Antibody Fv mutants against a Hyphomicrobiales cold-shock protein

The target was a cold-shock protein from Hyphomicrobiales.

Target sequence: MCKGTVKHYDGRKGVGIVIPDNGGKDLIIDIKALDRAGLGSPAIGQTLEFDVETDRHGREFAVSLRLT

Starting Fv, numbered sequentially along each chain: VH: EVKLEESGGGLVQPGGSMKLSCAASGFTFSVASMDWVRQSPEKGLEWVAEIMSKTFNYAIHYAESVKGRFTVSRDDSKSSVYLQMNSLRAEDTGIYYCSGLVSFYWGQGTLVTVSA VL: QVVLTQSPGIMSASPGEKVTITCSASSSLSEIYWFQQKPGTSPKLWIYSTSYLESGVPARFRGSGSGTSYSLTISRMEAEDAATYYCQQTDQVPDTFGGGTKLEIK

Folding the sequences together gives this model.
């Protein structure tokens, strides 16, 4: 369970950046993750809860997005 | 650390061809839209092309000045984006940058010189 | 396409002076981006979404504006701020940049 703040989201390109509260590296959110969560485009400064998944190459991204 | 690294630039005659590459690391490349932007003293910064992620079926847009001559492509398994440039003209001379995530990440650029 | 017109094209400022650079759009935009570029380097994102400072950008920088009129302001010029600044819009394809403002230190 992680929390973070939306840095930016581009609705046309379906991709954005979240700054995690724990001070870790910025994480990418995408339109697929938003759609699975039933969320619309987030605003800059909006707080989200999420889980972090790591792909087979060690890259991290936010999943299971939830409004707080 | 996010890193974008362009390569493949050099000197080419008008009418010639050249292919640029951009290798990306430090972020989830497959969900990111990627762009090519060029810079010259005469025109400043000029957007050239975008290629969107697989989610958007790799949709492509070009600047009018390069349509029909340039082809952008990507290989998500290599975290790379490419720009094939054909029928090059003197006005295509410039530094070509790869950029990603809506201009948050930029490479160092590769110089393309089109001169007789 | 959306034309971005930057003003002035070139200016000088003494240390401690307030600097204002403008970017006018030919049609209404929801936001713009600002980049700083020094000779021999790639552009760096400086201000995103009109008013948000990128990480590492000094607090003396401010972005503002809406619609067709946007500005970048430096409250107190410092020597390290000498650079060329570009605005960019990505609301409409094709993406476009302003012509740049070269800011020099006196």
């Amino acid at each position: 369970m992680c929390k973070g703040t939306v840095k930016h989201y581009d609705g046309r390109k379906g991709v954005g950046i979240v700054i995690p509260d724990n001070g870790g590296k910025d994480l990418i959110i995408d339109i697929k993750a938003l759609d699975r969560a039933g969320l619309g485009s987030p605003a800059i400064g909006q707080t989200l809860e999420f889980d972090v998944e790591t792909d087979r190459h060690g890259r991290e991204f936010a999943v299971s997005l939830r409004l707080t | 650390e996010v890193k974008l690294e362009e390569s493949g630039g050099g000197l080419v005659q008008p009418g010639g061809s050249m292919k640029l590459s951009c290798a990306a690391s430090g972020f989830t490349f497959s969900v990111a839209s990627m762009d090519w932007v060029r810079q010259s003293p005469e025109k400043g910064l000029e957007w050239v092309a975008e290629i969107m992620s697989k989610t958007f079926n790799y949709a492509i847009h070009y600047a009018e000045s390069v349509k029909g001559r340039f082809t952008v492509s990507r290989d998500d398994s290599k975290s790379s984006v490419y720009l094939q440039m054909n029928s090059l003209r003197a006005e295509d001379t410039g530094i070509y940058y790869c950029s990603g995530l809506v201009s948050f990440y930029w490479g160092q650029g590769t110089l393309v010189t089109v001169s007789a | 396409q959306v034309v971005l017109t930057q003003s002035p094209g070139i200016m000088s400022a003494s240390p401690g002076e307030k600097v204002t650079i403008t970017c006018s759009a030919s049609s209404s935009l929801s936001e713009i981006y600002w980049f700083q570029q020094k000779p021999g380097t790639s552009p760096k994102l400086w201000i995103y979404s009109t008013s948000y400072l990128e990480s590492g950008v000094p607090a003396r920088f401010r972005g503002s504006g809406s619609g067709t009129s946007y500005s970048l302001t430096i409250s107190r010029m410092e020597a390290e701020d000498a650079a060329t600044y570009y605005c960019q819009q990505t609301d409409q394809v094709p993406d476009t940049f302003g012509g740049g403002t070269k800011l020099e230190i006196k």

All structures and effects on binding were computed, not measured, and reflect how a structure prediction model judged each interface.

Mutant 1 combined heavy-chain T28->P with light-chain E54->Q and D95->E. The model rated it more likely to bind than the start, and it became the running best. Where threonine had only grazed the target, proline rested on target I28 and F61. Light-chain Q54 traded a salt bridge to target K7 for a hydrogen bond, while the longer E95 paired with target K13 as well as R12. Added nonpolar contact and longer acidic reach may both have helped, but neither was tested alone.

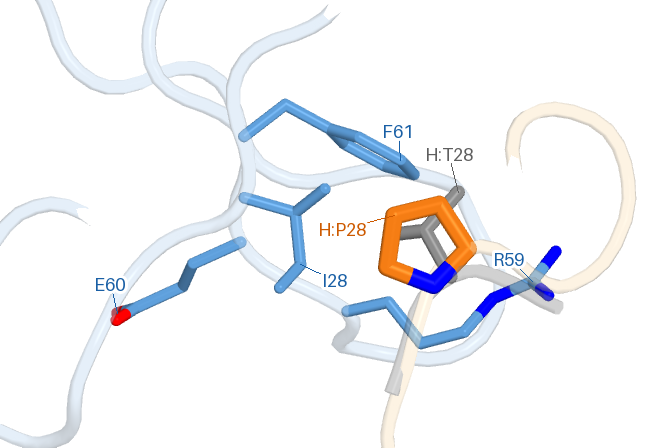
Heavy-chain T28->P, with the old side chain gray, the new one orange, and target I28, R59, E60 and F61 blue. Dashes in these pictures mark polar contacts in a single prediction; a bond that most other predictions lack is treated as absent in the text.

Mutant 2 carried heavy-chain E50->F and L101->F and was, by the model, far less likely to bind than the running best. E50 had formed a salt bridge with target R12, and L101 had sat against target V15, I17 and I28. The mutant could not be placed reliably, so the cost of removing the arginine's charge partner could only be inferred.

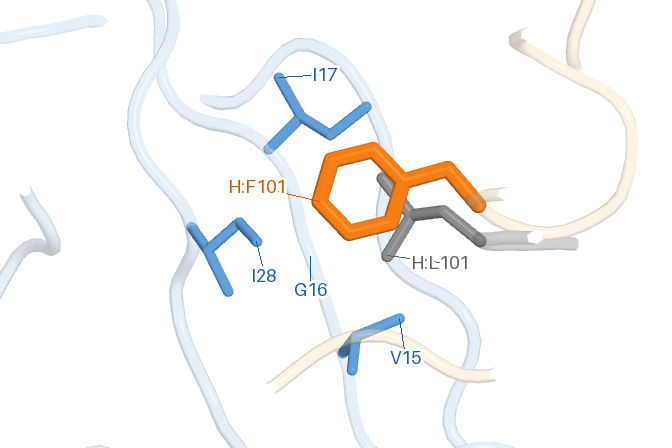
Heavy-chain L101->F with target V15, G16, I17 and I28.

Mutant 3 introduced heavy-chain E50->N and F56->H with light-chain Y48->F. Its predicted chance of binding fell sharply. The original residues had engaged target R12, K13 and G14, and K7 and H8, and no dependable arrangement emerged for their replacements. Asparagine is shorter than glutamate and neutral, so it could not have preserved the salt bridge to target R12.

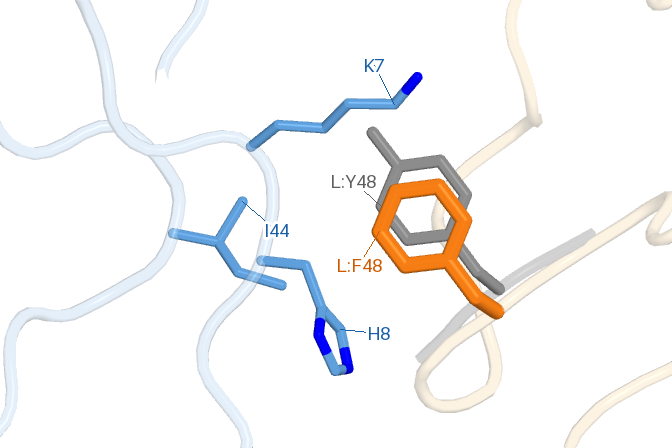
Light-chain Y48->F, laid onto the earlier design's pose, with target K7, H8 and I44.

In mutant 4, heavy-chain P28->F and F104->T made binding much less likely in the model. Proline had lain against target I28 and F61, and F104 had covered target K7, H8 and I17. The new contacts were uncertain. Crowding at the first site or lost aromatic surface at the second could have been responsible.

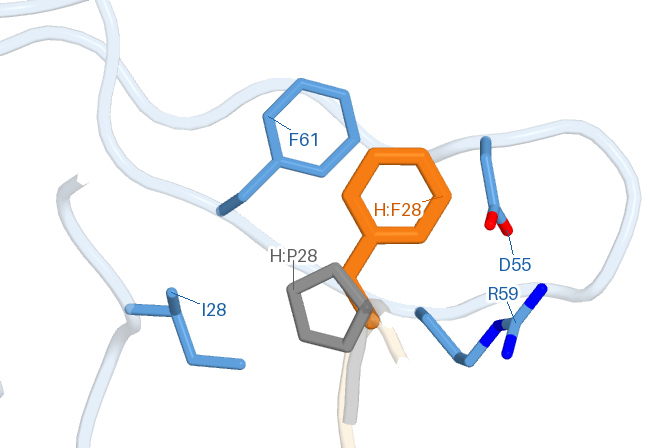
Heavy-chain P28->F with target I28, D55, R59 and F61.

Mutant 5, with heavy-chain P28->S and S33->T and light-chain T90->N, was judged less likely to bind. Serine only skimmed target I28 and F61, while heavy-chain T33 stayed against target K13. Light-chain N90 kept a backbone hydrogen bond to target R12 and added hydrogen bonds to target D10 and R12. These polar gains may not have made up for losing the proline's fit.

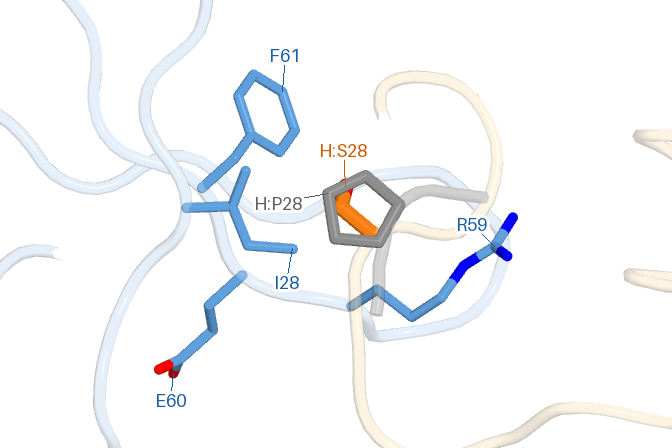
Heavy-chain P28->S with target I28, R59, E60 and F61.

Mutant 6 paired heavy-chain F56->R with L101->F, and the model considered it less likely to bind than the running best. F56 had lain on target K13 and G14, whereas arginine hydrogen-bonded to the backbone of target G11 and R12 and leaned on target I31. Heavy-chain F101 kept target V15 and I28 but lost I17, suggesting that a flat ring fitted this patch less well than branched leucine.

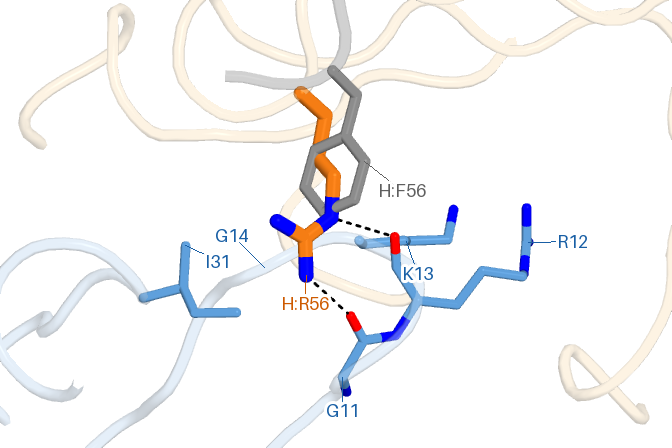
Heavy-chain F56->R with target G11, R12, K13, G14 and I31.

Heavy-chain P28->N and light-chain Y48->Q made up mutant 7, which was predicted to be far less likely to bind. Polar amides replaced the rings that had met target I28 and F61 and target K7 and H8, respectively. Lost packing was a plausible cause, although the modelled complex was too uncertain to show it.

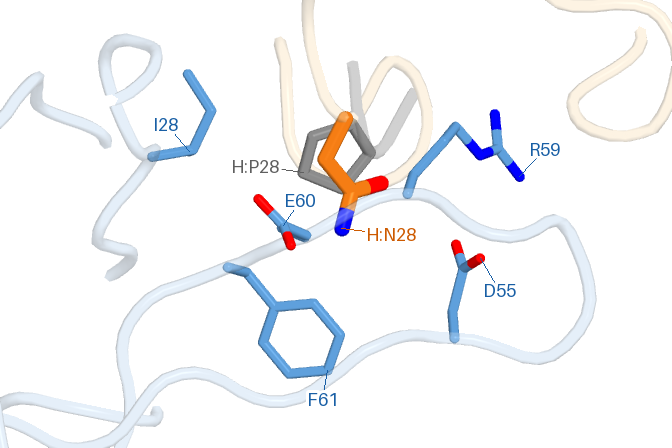
Heavy-chain P28->N with target I28, D55, R59, E60 and F61.

Mutant 8 had heavy-chain S33->D and F104->Y. By the model, binding became much less likely. S33 had sat against target K13, and F104 against target K7, H8 and I17, but the replacements had no trustworthy placement. An acid near a lysine can look attractive, yet heavy-chain D35 already paired with that lysine. Repulsion between the acids or a poorly accommodated tyrosine hydroxyl may have hurt.

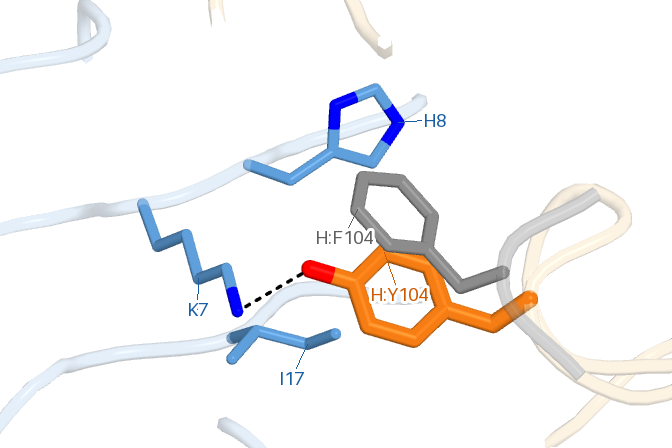
Heavy-chain F104->Y with target K7, H8 and I17.

Mutant 9 combined heavy-chain F104->P and light-chain Y48->K, and the model found it far less likely to bind. Both aromatic rings had rested on target K7 and H8, and no clear binding mode remained without them. Proline may also have distorted its loop, and lysine may have brought positive charge too near target K7.

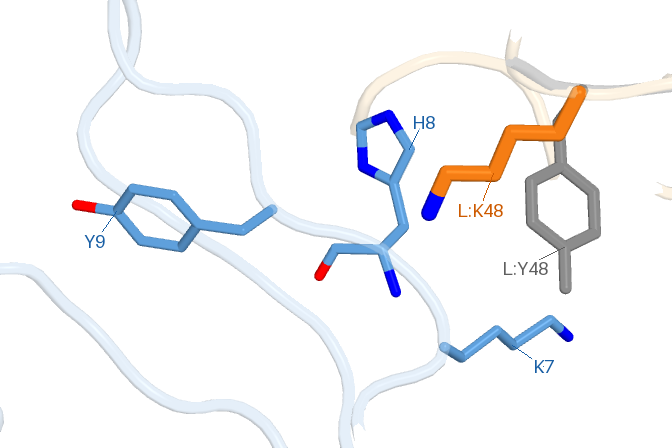
Light-chain Y48->K, laid onto the earlier design's pose, with target K7, H8 and Y9.

With heavy-chain L101->F and V102->F, mutant 10 had a much lower predicted likelihood of binding. Leucine had fitted against target V15, I17 and I28, and valine against target H8 and D10. The model could not position the mutant with confidence. Adjacent phenylalanines were perhaps too bulky for a loop already lying close to the target.

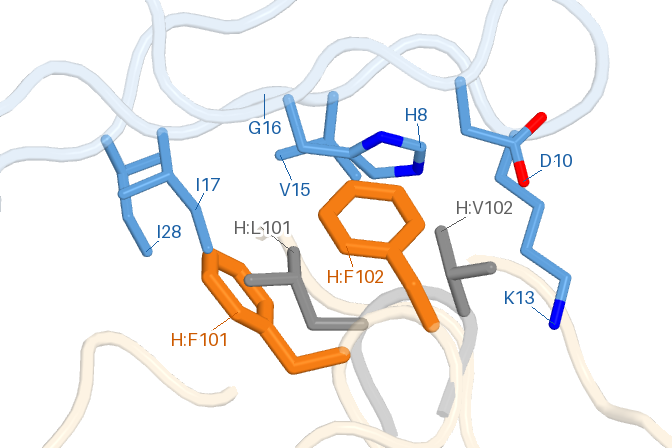
Heavy-chain L101->F and V102->F with target H8, D10, K13, V15, G16, I17 and I28.

Mutant 11 carried heavy-chain Y105->T and light-chain Y52->T and came out far less likely to bind in the model. The heavy-chain mutation removed a faint contact with target I17, and the light-chain mutation left only a glancing one with target I44. Heavy-chain L101 also lost its packing against target V15. These modest changes did not fully explain the drop, and the tyrosines may also have supported nearby loops.

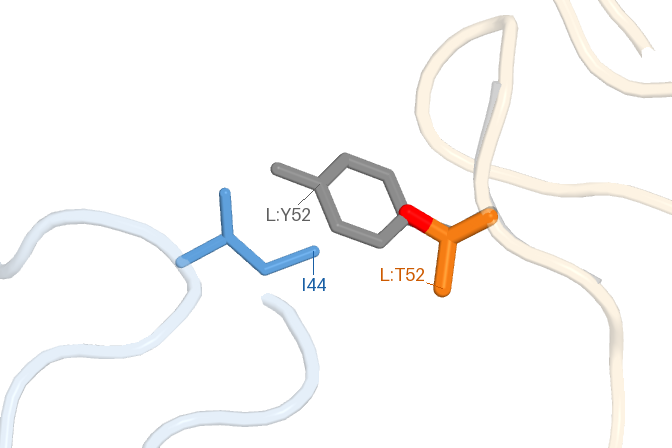
Light-chain Y52->T with target I44.

Mutant 12 brought together heavy-chain S33->D, D35->Y and E50->N. The model rated binding far less likely. The mutations removed the acids that had paired with target K13 and R12, and the resulting geometry was unreliable. The new aspartate, at a position that had bordered target K13, apparently could not compensate.

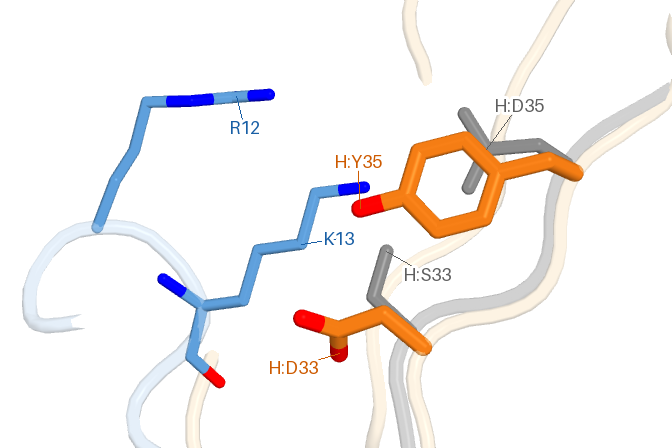
Heavy-chain D35->Y and S33->D, laid onto the earlier design's pose, with target R12 and K13.

For mutant 13, heavy-chain P28->M and F56->G were joined by light-chain T90->F, and the modelled chance of binding dropped steeply. Proline had met target I28 and F61, F56 had covered target K13 and G14, and T90 had made a backbone hydrogen bond to target R12. No credible complex was predicted. Glycine's missing side chain and extra flexibility were among several possible causes.

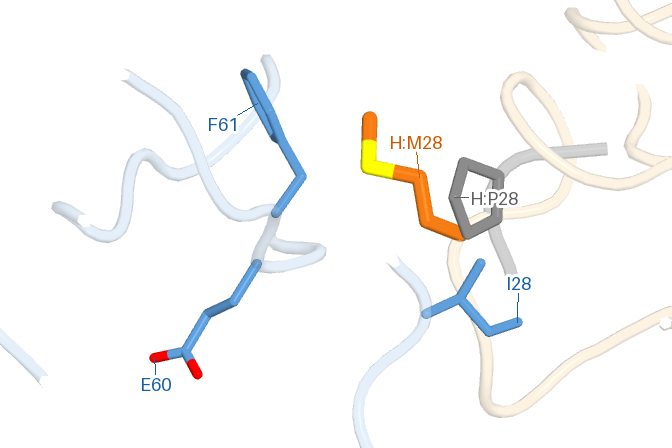
Heavy-chain P28->M with target I28, E60 and F61.

Mutant 14, bearing heavy-chain E50->Y, F56->S and F104->Y, was much less likely to bind according to the model. It gave up an acid facing target R12 and the ring over target K13 and G14, and added a hydroxyl to the ring beside target K7, H8 and I17. Its new contacts were unresolved, and these effects could not be separated.

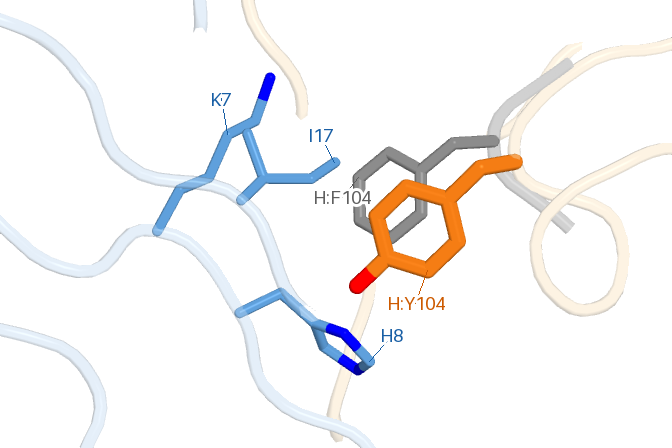
Heavy-chain F104->Y, laid onto the earlier design's pose, with target K7, H8 and I17.

Mutant 15 introduced heavy-chain T55->H and F104->L with light-chain Y33->W. Binding was predicted to be far less likely. Histidine met target I31 where threonine had met target K32, and leucine kept target I17 but lost K7 and H8. Tryptophan lay against target H8 without the tyrosine's hydrogen bond. Together these changes suggested a looser hold around target H8.

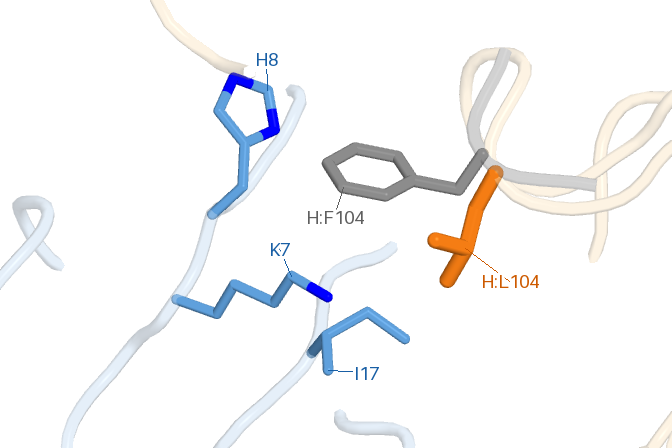
Heavy-chain F104->L with target K7, H8 and I17.

Mutant 16 added heavy-chain A32->V and S33->A to the running best, still mutant 1. The model judged it more likely to bind, and both mutations were carried forward. Valine lightly touched target V15 and I28, where alanine had made no consistent contact. Heavy-chain A33 stayed against target K13, and heavy-chain M52 regained a contact with that lysine that mutant 1 had lost. The more nonpolar pair may have seated the loop better.

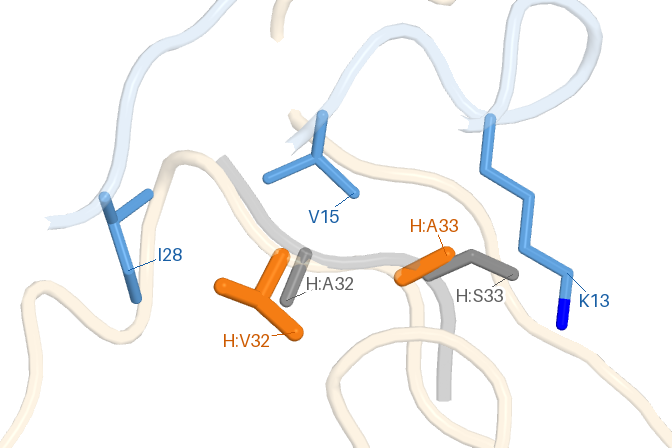
Heavy-chain S33->A and A32->V with target K13, V15 and I28.

Mutant 17 combined heavy-chain F27->L and A33->T with light-chain E31->P and was, by the model, far less likely to bind than the new running best. Leucine lost the phenylalanine's contact with target I28 and merely brushed target D55 and R59. Threonine hydrogen-bonded to the backbone of target K13, while proline lost a faint contact with target H8. Heavy-chain V31, F56 and V102 came away from target D30, K13 and H8, respectively, suggesting a wider shift that new contacts elsewhere did not offset.

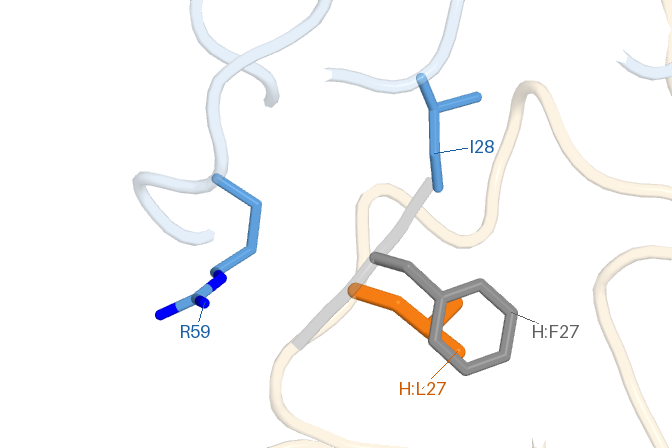
Heavy-chain F27->L with target I28 and R59.

The best design overall was mutant 16, carrying heavy-chain T28->P, A32->V and S33->A and light-chain E54->Q and D95->E. The model rated it far more likely to bind than the start, with moderate confidence in its interface.

Final sequence: VH: EVKLEESGGGLVQPGGSMKLSCAASGFPFSVVAMDWVRQSPEKGLEWVAEIMSKTFNYAIHYAESVKGRFTVSRDDSKSSVYLQMNSLRAEDTGIYYCSGLVSFYWGQGTLVTVSA VL: QVVLTQSPGIMSASPGEKVTITCSASSSLSEIYWFQQKPGTSPKLWIYSTSYLQSGVPARFRGSGSGTSYSLTISRMEAEDAATYYCQQTDQVPETFGGGTKLEIK

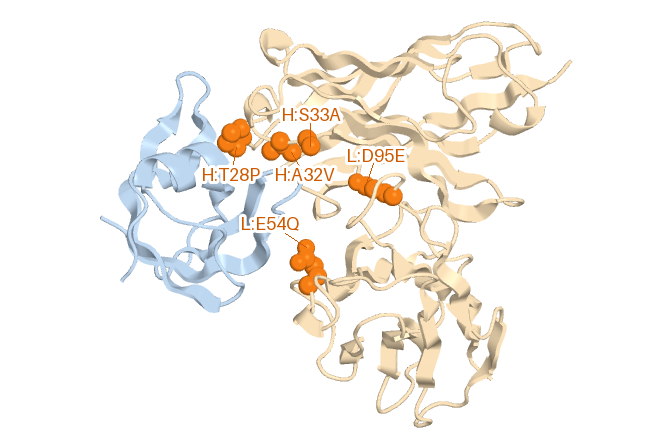
The whole final complex, with the target pale blue, the binder pale orange, and side chains that differ from the start as orange spheres.

The predictions favored acids at heavy-chain 35 and 50 and light-chain 95 to meet target R12 and K13, with heavy-chain A33, M52 and F56 packed around the lysine. Over target V15, I17, I28 and F61, they favored the nonpolar heavy-chain F27, P28, V32 and L101. Around target K7 and H8, the preferred set was heavy-chain F104 and a compact V102, the ring of light-chain Y48, and hydrogen bonds from light-chain Y33 and Q54. Light-chain Y52 covered target I44.

The changes to avoid, by the model, were removing the heavy-chain acids, shrinking the interface aromatics, replacing heavy-chain P28, and putting phenylalanine at heavy-chain 101 or 102. Every mutant that altered heavy-chain E50 or F104 was predicted to be far less likely to bind, even when F104 only became tyrosine. Because mutations always came in groups, each of these single-position preferences remained an inference.